# Fitting an antibody to a DUF2007 domain

The site on this target, a DUF2007 domain-containing protein from Bacillota, poses a problem of mixed chemistry. Its strands and loops present hydrophobic side chains and backbone groups beside charged residues, while its helices carry both acids and bases. An antibody Fv must cover the greasy parts without stranding charges or hydrogen-bonding groups away from water.

Target sequence: MWTVVYIAANRLQSDNIKKLLCREGILADSRPAGVSMLGDGLYEILVLESEAEEATSVLCHNITGV

Starting antibody: VH: EVQLVESGGSVVQPGRALRLSCAASGITFRGVFMYWVRQAPGKGLEWLGYIMQGRGNKMYADSVKGRFTISRDNSKNTLYLQMNSLRIEDTAVYYCAKDIDSDDIFIYVMDVWGQGTTVTVSS VL: QSVLTQPRSVSGSPGQSVTISCTGTSSDIGGYMRVSWYQQHPGKAPKFMIYDDNKRSSGVPDRFSGSKSGNTASLIISGLQAEDEADYYCSSDGIPFITVFGGGTQLTVL

All structures and outcomes here are computed, and none has been confirmed by experiment. Numbering runs sequentially along each chain, and residues without a heavy-chain or light-chain label belong to the target. Each mutant is built on and compared with the baseline, the best design so far.

## Mutant 1

What happens with heavy-chain N57Y and S102P plus light-chain Y32G and F97Y? Heavy-chain N57 meets target L27 and E51, and heavy-chain S102 grazes K19. Light-chain Y32 touches R11, P32 and Y43. Light-chain F97 lies against W2, L27, A28, D29 and L46, its backbone hydrogen-bonding to D29.

Result: The calculation strongly disfavors this mutant and finds no reliable placement. The new hydroxyl at light-chain 97 may suit its hydrophobic surroundings poorly, but any of the substitutions could be responsible.

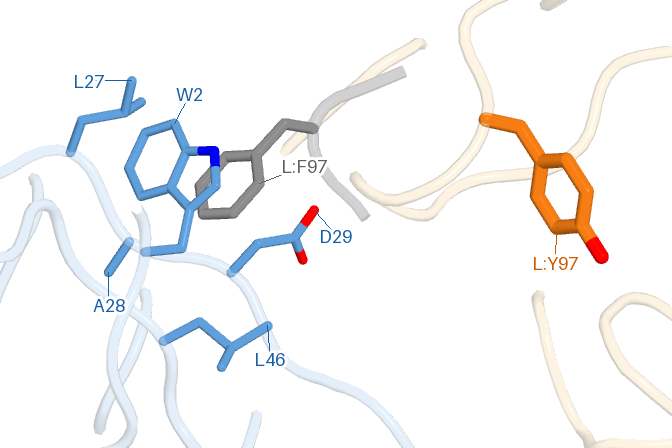
Light-chain F97Y laid onto the earlier pose, with the old side chain gray, the new one orange, and target W2, L27, A28, D29 and L46 blue. Each close-up shows one of several predicted models, with close polar atoms joined by dashes; the text follows the consensus of the predictions, so the two can differ.

## Mutant 2

How do heavy-chain R55Y and light-chain F97K fare? The arginine forms salt bridges with target E51 and E54, and the phenylalanine covers the patch around L27.

Result: The pair is predicted to diminish binding sharply, and the docking becomes uncertain. Lost salt bridges or a charge among hydrophobic residues could each explain it.

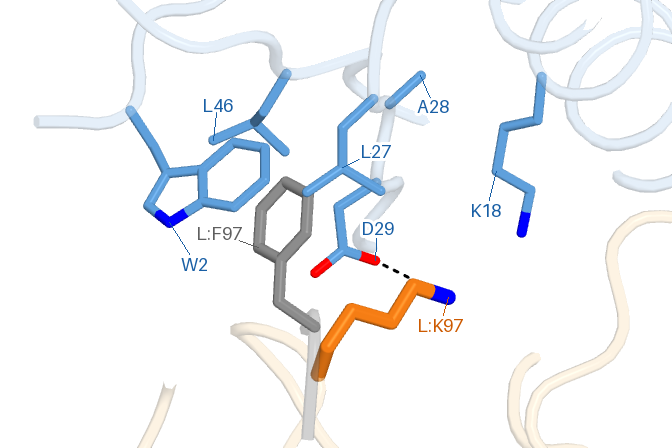
Light-chain F97K with target W2, K18, L27, D29 and L46.

## Mutant 3

What about heavy-chain Y50R and R55I, both in CDR-H2? The tyrosine rests on target L27, and the arginine pairs with E51 and E54.

Result: The modelled interface deteriorates badly, leaving no dependable geometry. Arginine is plausibly a poor partner for leucine, and isoleucine cannot pair with acids.

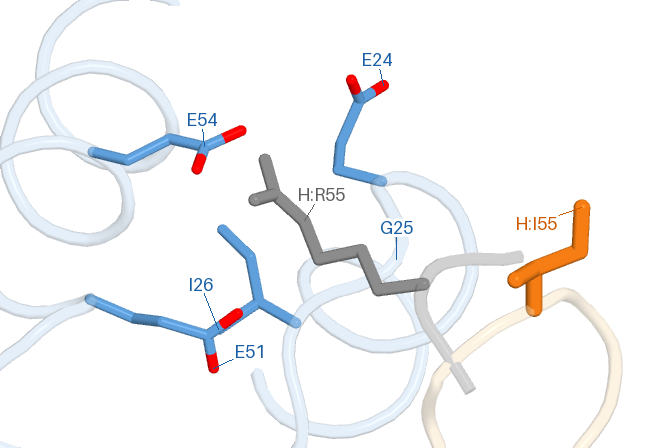
Heavy-chain R55I near target E51 and E54.

## Mutant 4

What follows from heavy-chain M52S, N57Y and F106Y with light-chain R34Y? Heavy-chain M52 covers the target's G25–L27 loop, heavy-chain N57 meets L27 and E51, and heavy-chain F106 touches K19. Light-chain R34 pairs with D15 but sits beside the like-charged R11.

Result: The modelled interaction gets weaker. Heavy-chain Y57 keeps the E51 hydrogen bond and reaches L48, heavy-chain Y106 touches D15, and light-chain Y34 hydrogen-bonds to D15 and K18. The small serine, however, loses the loop, which may outweigh these gains.

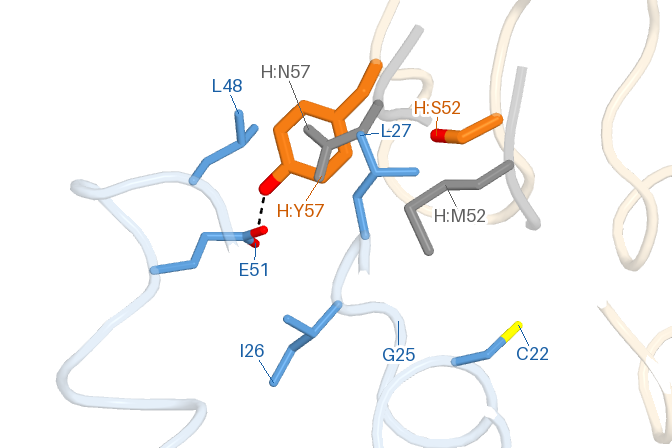
Heavy-chain N57Y and M52S with target G25, I26, L27, L48 and E51.

## Mutant 5

What comes of heavy-chain Q53M, R55K and I105D with light-chain F97P? Heavy-chain Q53 hydrogen-bonds to the backbone of target C22, heavy-chain R55 pairs with E51 and E54, and heavy-chain I105 brushes K19. Light-chain F97 covers the hydrophobic patch.

Result: These substitutions are expected to hurt greatly, and no trustworthy complex emerges. Among the possible causes, proline lacks both an aromatic ring and a backbone NH, and methionine cannot reproduce glutamine's hydrogen bond.

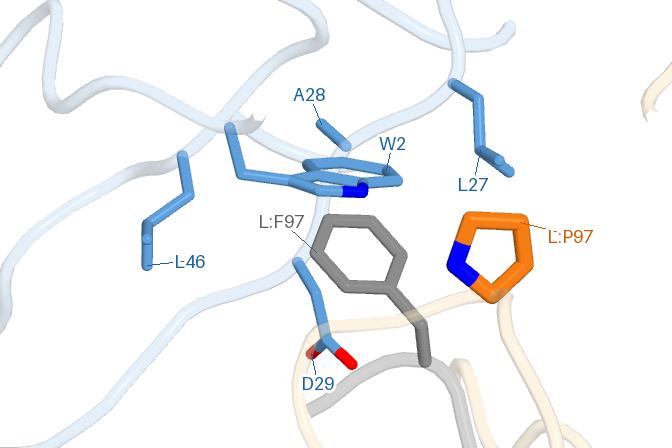
Light-chain F97P with target W2, L27, A28, D29 and L46.

## Mutant 6

How does the antibody respond to heavy-chain Y50F and R55K with light-chain Y32G and D93S? Heavy-chain Y50 rests on target L27, and heavy-chain R55 pairs with E51 and E54. Light-chain Y32 touches R11, P32 and Y43, while light-chain D93 has no lasting contact.

Result: The modelled interface improves, and all these substitutions enter the baseline. The phenylalanine stays on L27, the lysine loses the salt bridges, the glycine only skims the target, and the serine remains clear of it. Elsewhere, light-chain P96 gains W2, light-chain F97 gains V47, and heavy-chain Y108 settles against D29.

Closer seating on the strands may explain the gain, though no single substitution can be credited. The salt bridges at heavy-chain 55 appear dispensable.

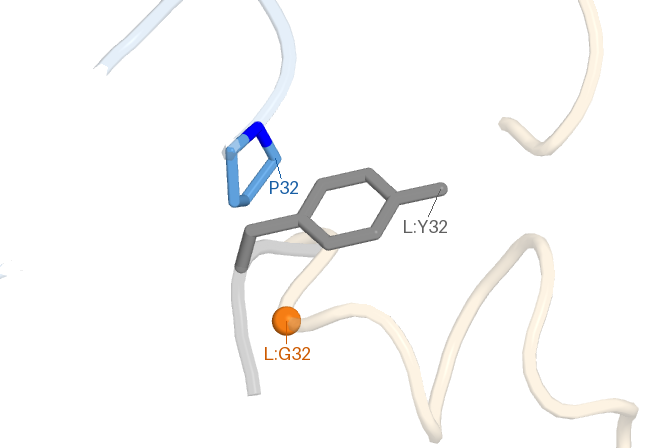
Light-chain Y32G near target P32, with the old binder laid onto the new pose.

## Mutant 7

What do heavy-chain F50W and N57D do alongside light-chain R34D and F97W? Both phenylalanines touch target L27, the asparagine hydrogen-bonds to E51, and the arginine pairs with D15 near R11 and K18.

Result: The modelled interaction gets much weaker, with no convincing arrangement. The tryptophans may crowd L27, and each aspartate would face a target acid.

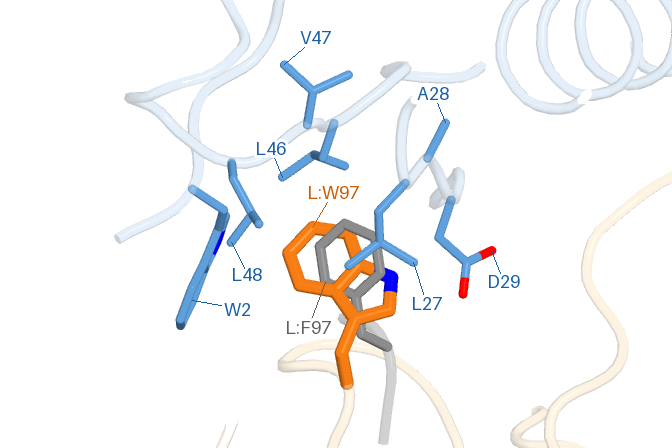
Light-chain F97W with target W2, L27, D29, L46 and V47.

## Mutant 8

What is the effect of heavy-chain F106Y and Y108P in CDR-H3? The phenylalanine lies along target K18 and K19, its backbone bonding to K18. The tyrosine touches D29 and hydrogen-bonds to the A28 backbone.

Result: The pair is heavily disfavored by the calculation, which cannot place the antibody securely. Proline may distort the loop, though the added hydroxyl could also contribute.

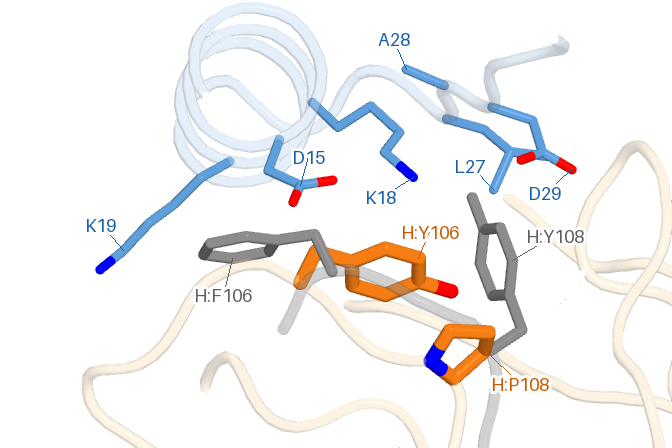
Heavy-chain F106Y and Y108P with target K18, K19, A28 and D29.

## Mutant 9

What about the conservative pair heavy-chain N57T and light-chain F97Y? The asparagine meets target L27 and E51, and the phenylalanine spans the patch from W2 to V47.

Result: The mutant is predicted to diminish binding greatly. The antibody moves, and while threonine keeps both contacts, tyrosine disengages from the target. This suggests that the patch accommodates a hydroxyl poorly, although that substitution is never tried alone.

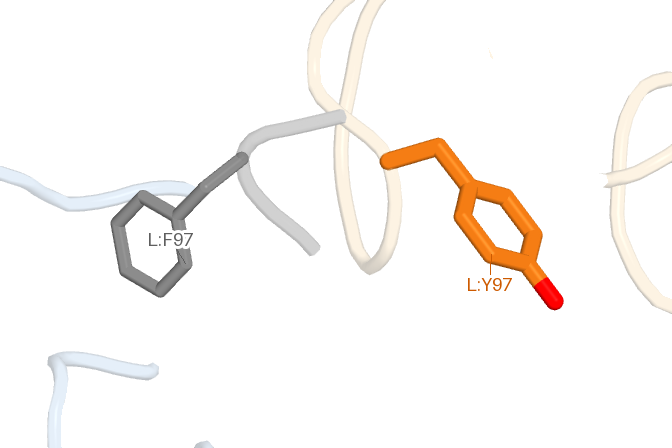
Light-chain F97Y with the old binder laid onto the new pose and no target residue close enough to draw.

## Mutant 10

How do heavy-chain M52S, M59Y and F106Y fare with light-chain P96S? Heavy-chain M52 covers target C22 and G25–L27, heavy-chain M59 grazes L27 and L48, and heavy-chain F106 meets K18 and K19. The proline rests on W2 and L46.

Result: The modelled interface deteriorates severely, and its geometry is unresolved. Both serines remove nonpolar surface that met the target, a plausible cost.

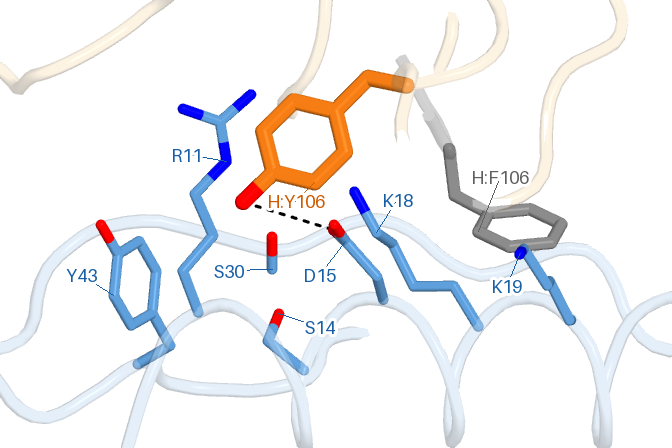
Heavy-chain F106Y with target D15, K18 and K19.

## Mutant 11

What results from heavy-chain N57S and Y108A with light-chain R34I and F97Y? In that order, the old residues meet target L27 and E51, A28 and D29, R11 and D15, and the hydrophobic patch.

Result: The set is expected to hurt considerably, and no clear binding mode appears. Tyrosine at light-chain 97 again accompanies a loss, but the other substitutions also remove polar partners.

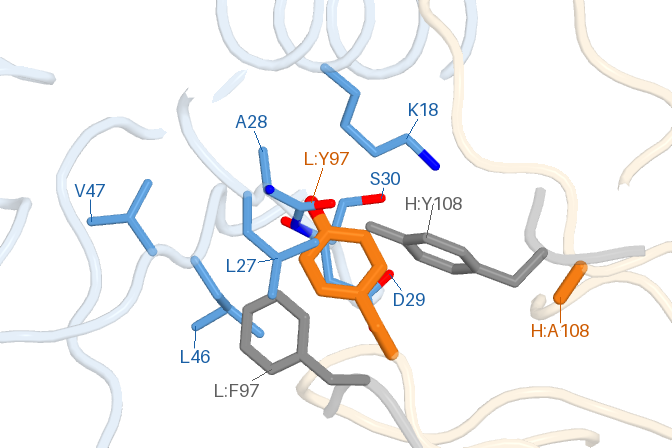
Light-chain F97Y and heavy-chain Y108A laid onto the earlier pose, with target L27, A28, D29 and L46.

## Mutant 12

What do light-chain G31A and M33R do in CDR-L1? The glycine skims target P32, and the methionine lies against R31 and P32.

Result: The modelled interaction becomes far weaker. Neither new residue holds the target, and the antibody repositions, with heavy-chain F33 and N57 leaving L27. Repulsion between the new arginine and target R31 is one possible cause.

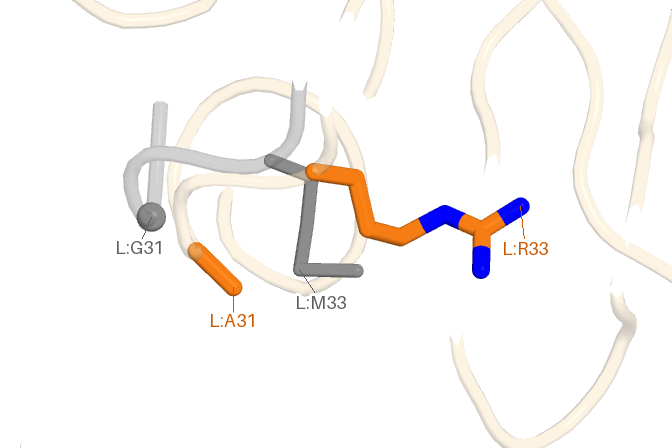
Light-chain M33R and G31A with the old binder laid onto the new pose and no target residue close enough to draw.

## Mutant 13

How about light-chain G31V and P96L? The glycine lightly contacts target P32, and the proline sits on W2 and L46.

Result: The calculation strongly disfavors the pair and settles on no reliable pose. Leucine is still hydrophobic, so proline's shaping of CDR-L3 may matter, though valine could share the blame.

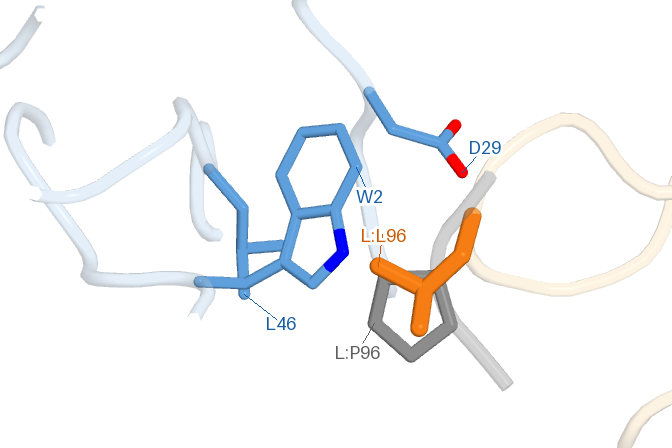
Light-chain P96L with target W2, D29 and L46.

## Mutant 14

What happens with heavy-chain Y108K and light-chain G31L? The tyrosine bonds to the target's A28 backbone and touches D29, while the glycine skims P32.

Result: This pair is predicted to boost binding and joins the baseline. Lysine gives up the A28 bond but forms a salt bridge with D29, while leucine still only grazes P32. Heavy-chain D103 and D104 gain contacts with R23, and light-chain R34 loses its D15 bridge. Better charge pairing along CDR-H3 is the likely reason, although the substitutions are not separated.

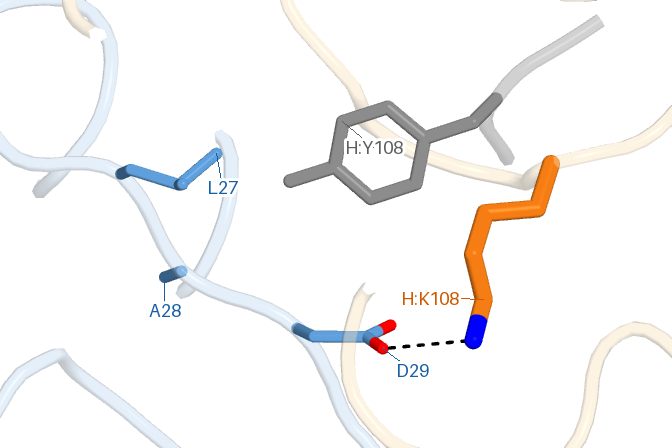
Heavy-chain Y108K with target L27, A28 and D29.

## Mutant 15

What follows from heavy-chain D104H and I105R with light-chain P96W and F97L? The aspartate pairs with target R23, and the isoleucine touches D15 and K19. The proline and phenylalanine share the patch around W2 and L46.

Result: The modelled interface deteriorates markedly and cannot be defined with confidence. The mutant both reshapes CDR-L3 and makes CDR-H3 more positive beside K19 and R23, and either might be costly.

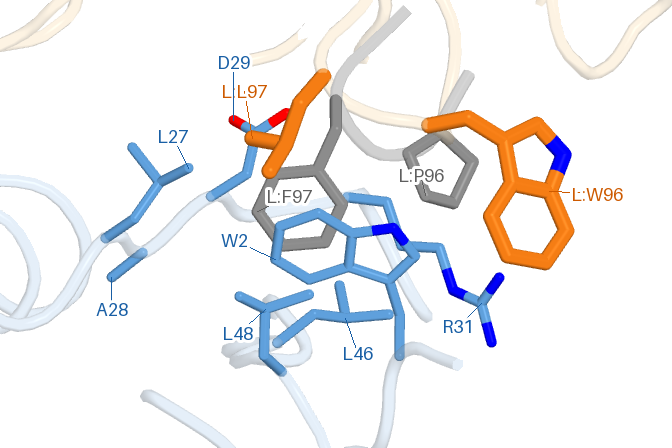
Light-chain F97L and P96W with target W2, L27, D29 and L46.

## Mutant 16

How do heavy-chain M52G and light-chain D52L compare? The methionine covers target C22 and G25–L27, and the aspartate forms a salt bridge with R11.

Result: They are expected to hurt. Neither replacement stays in contact, heavy-chain Q53 lets go of C22, and heavy-chain N57 trades E51 for the C22 backbone. As with serine earlier, shrinking the methionine probably leaves the loop unsupported, and the lost salt bridge may add to the cost.

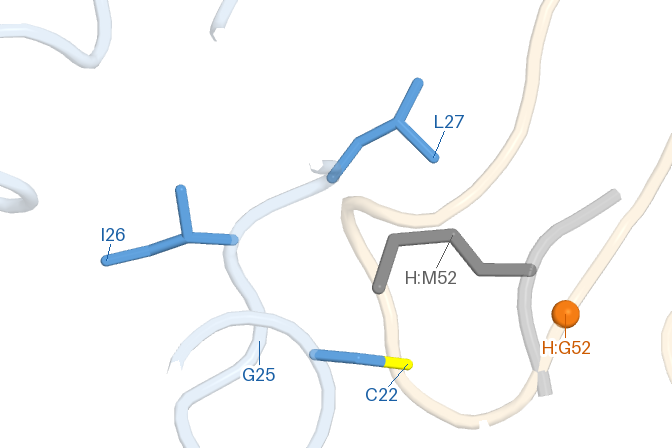
Heavy-chain M52G with target C22, G25, I26 and L27.

## Mutant 17

What comes of heavy-chain F50Y, I105Y and F106Y with light-chain G32R? Both phenylalanines now touch target L27, the isoleucine meets D15 and K19, and the glycine brushes P32.

Result: The mutant is predicted to diminish binding substantially, with no credible docking. Added bulk and polarity may be responsible, but the cause is unclear, since the starting design accommodates tyrosine at heavy-chain 50.

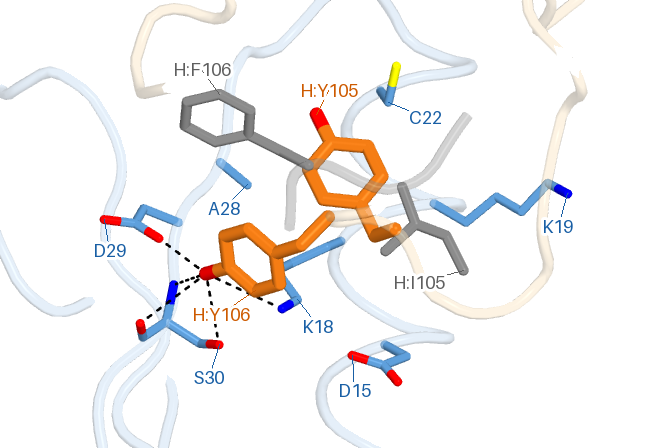
Heavy-chain F106Y and I105Y with target D15, K18, K19 and D29.

## Mutant 18

What is the effect of heavy-chain F33V, D103W, D104R and I105W? The phenylalanine touches target C22, the aspartates between them pair with K19 and R23, and the isoleucine meets D15 and K19.

Result: The modelled interaction gets much weaker. Heavy-chain W105 spreads along the helix, but valine loses C22 and the replacements for the aspartates only graze the target. Extra nonpolar contact apparently fails to offset the lost salt bridges and C22 contacts.

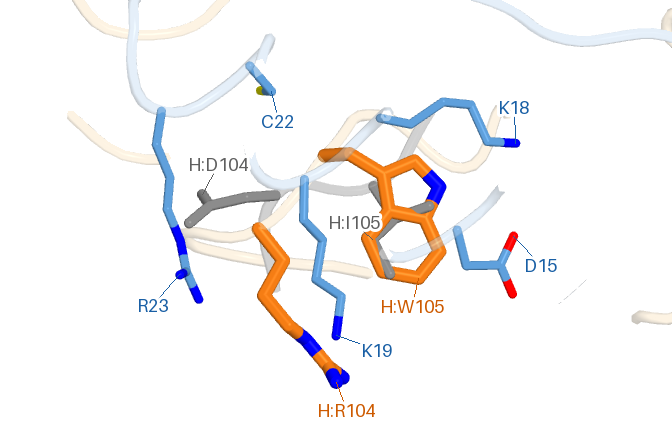
Heavy-chain I105W and D104R with target D15, K18, K19, C22 and R23.

## What this target wants

The best design is mutant 14, carrying heavy-chain Y50F, R55K and Y108K and light-chain G31L, Y32G and D93S. Its modelled interface is confidently placed and greatly improved over the start.

Final antibody: VH: EVQLVESGGSVVQPGRALRLSCAASGITFRGVFMYWVRQAPGKGLEWLGFIMQGKGNKMYADSVKGRFTISRDNSKNTLYLQMNSLRIEDTAVYYCAKDIDSDDIFIKVMDVWGQGTTVTVSS VL: QSVLTQPRSVSGSPGQSVTISCTGTSSDIGLGMRVSWYQQHPGKAPKFMIYDDNKRSSGVPDRFSGSKSGNTASLIISGLQAEDEADYYCSSSGIPFITVFGGGTQLTVL

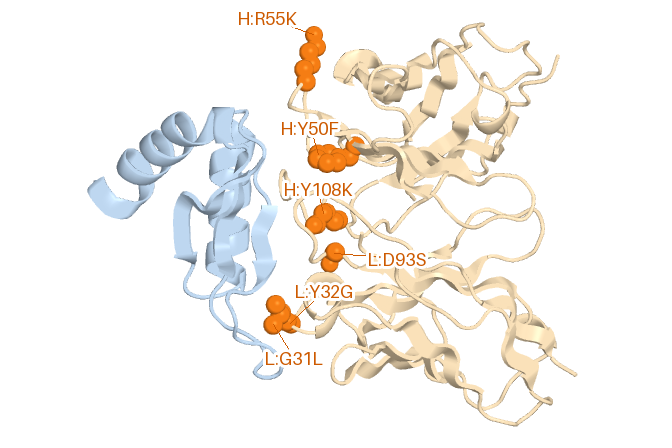
The final complex, with the target pale blue, the antibody pale orange, and side chains that differ from the start as orange spheres.

The predictions favor a closely fitted hydrophobic core. Light-chain P96 and F97 cover the patch around target W2, L27 and L46, while heavy-chain F50 and M52 meet L27 and its loop. Heavy-chain F106 also touches L27, and light-chain M33 rests on R31 and P32.

Around this core, they favor complementary polar partners: acids at heavy-chain 103 and 104 for K19 and R23, lysine at heavy-chain 108 for D29, and an acid at light-chain 52 for R11. Heavy-chain Q53 and N57 supply hydrogen bonds to the C22 backbone and E51. Salt bridges from heavy-chain 55 and a large side chain at light-chain 32 appear unnecessary.

The calculations argue against replacing light-chain P96 or F97, shrinking heavy-chain M52, adding a hydroxyl to heavy-chain F106, or bringing positive charge toward R23 or R31. Because every mutant combines substitutions, these preferences are inferred from patterns and remain predictions.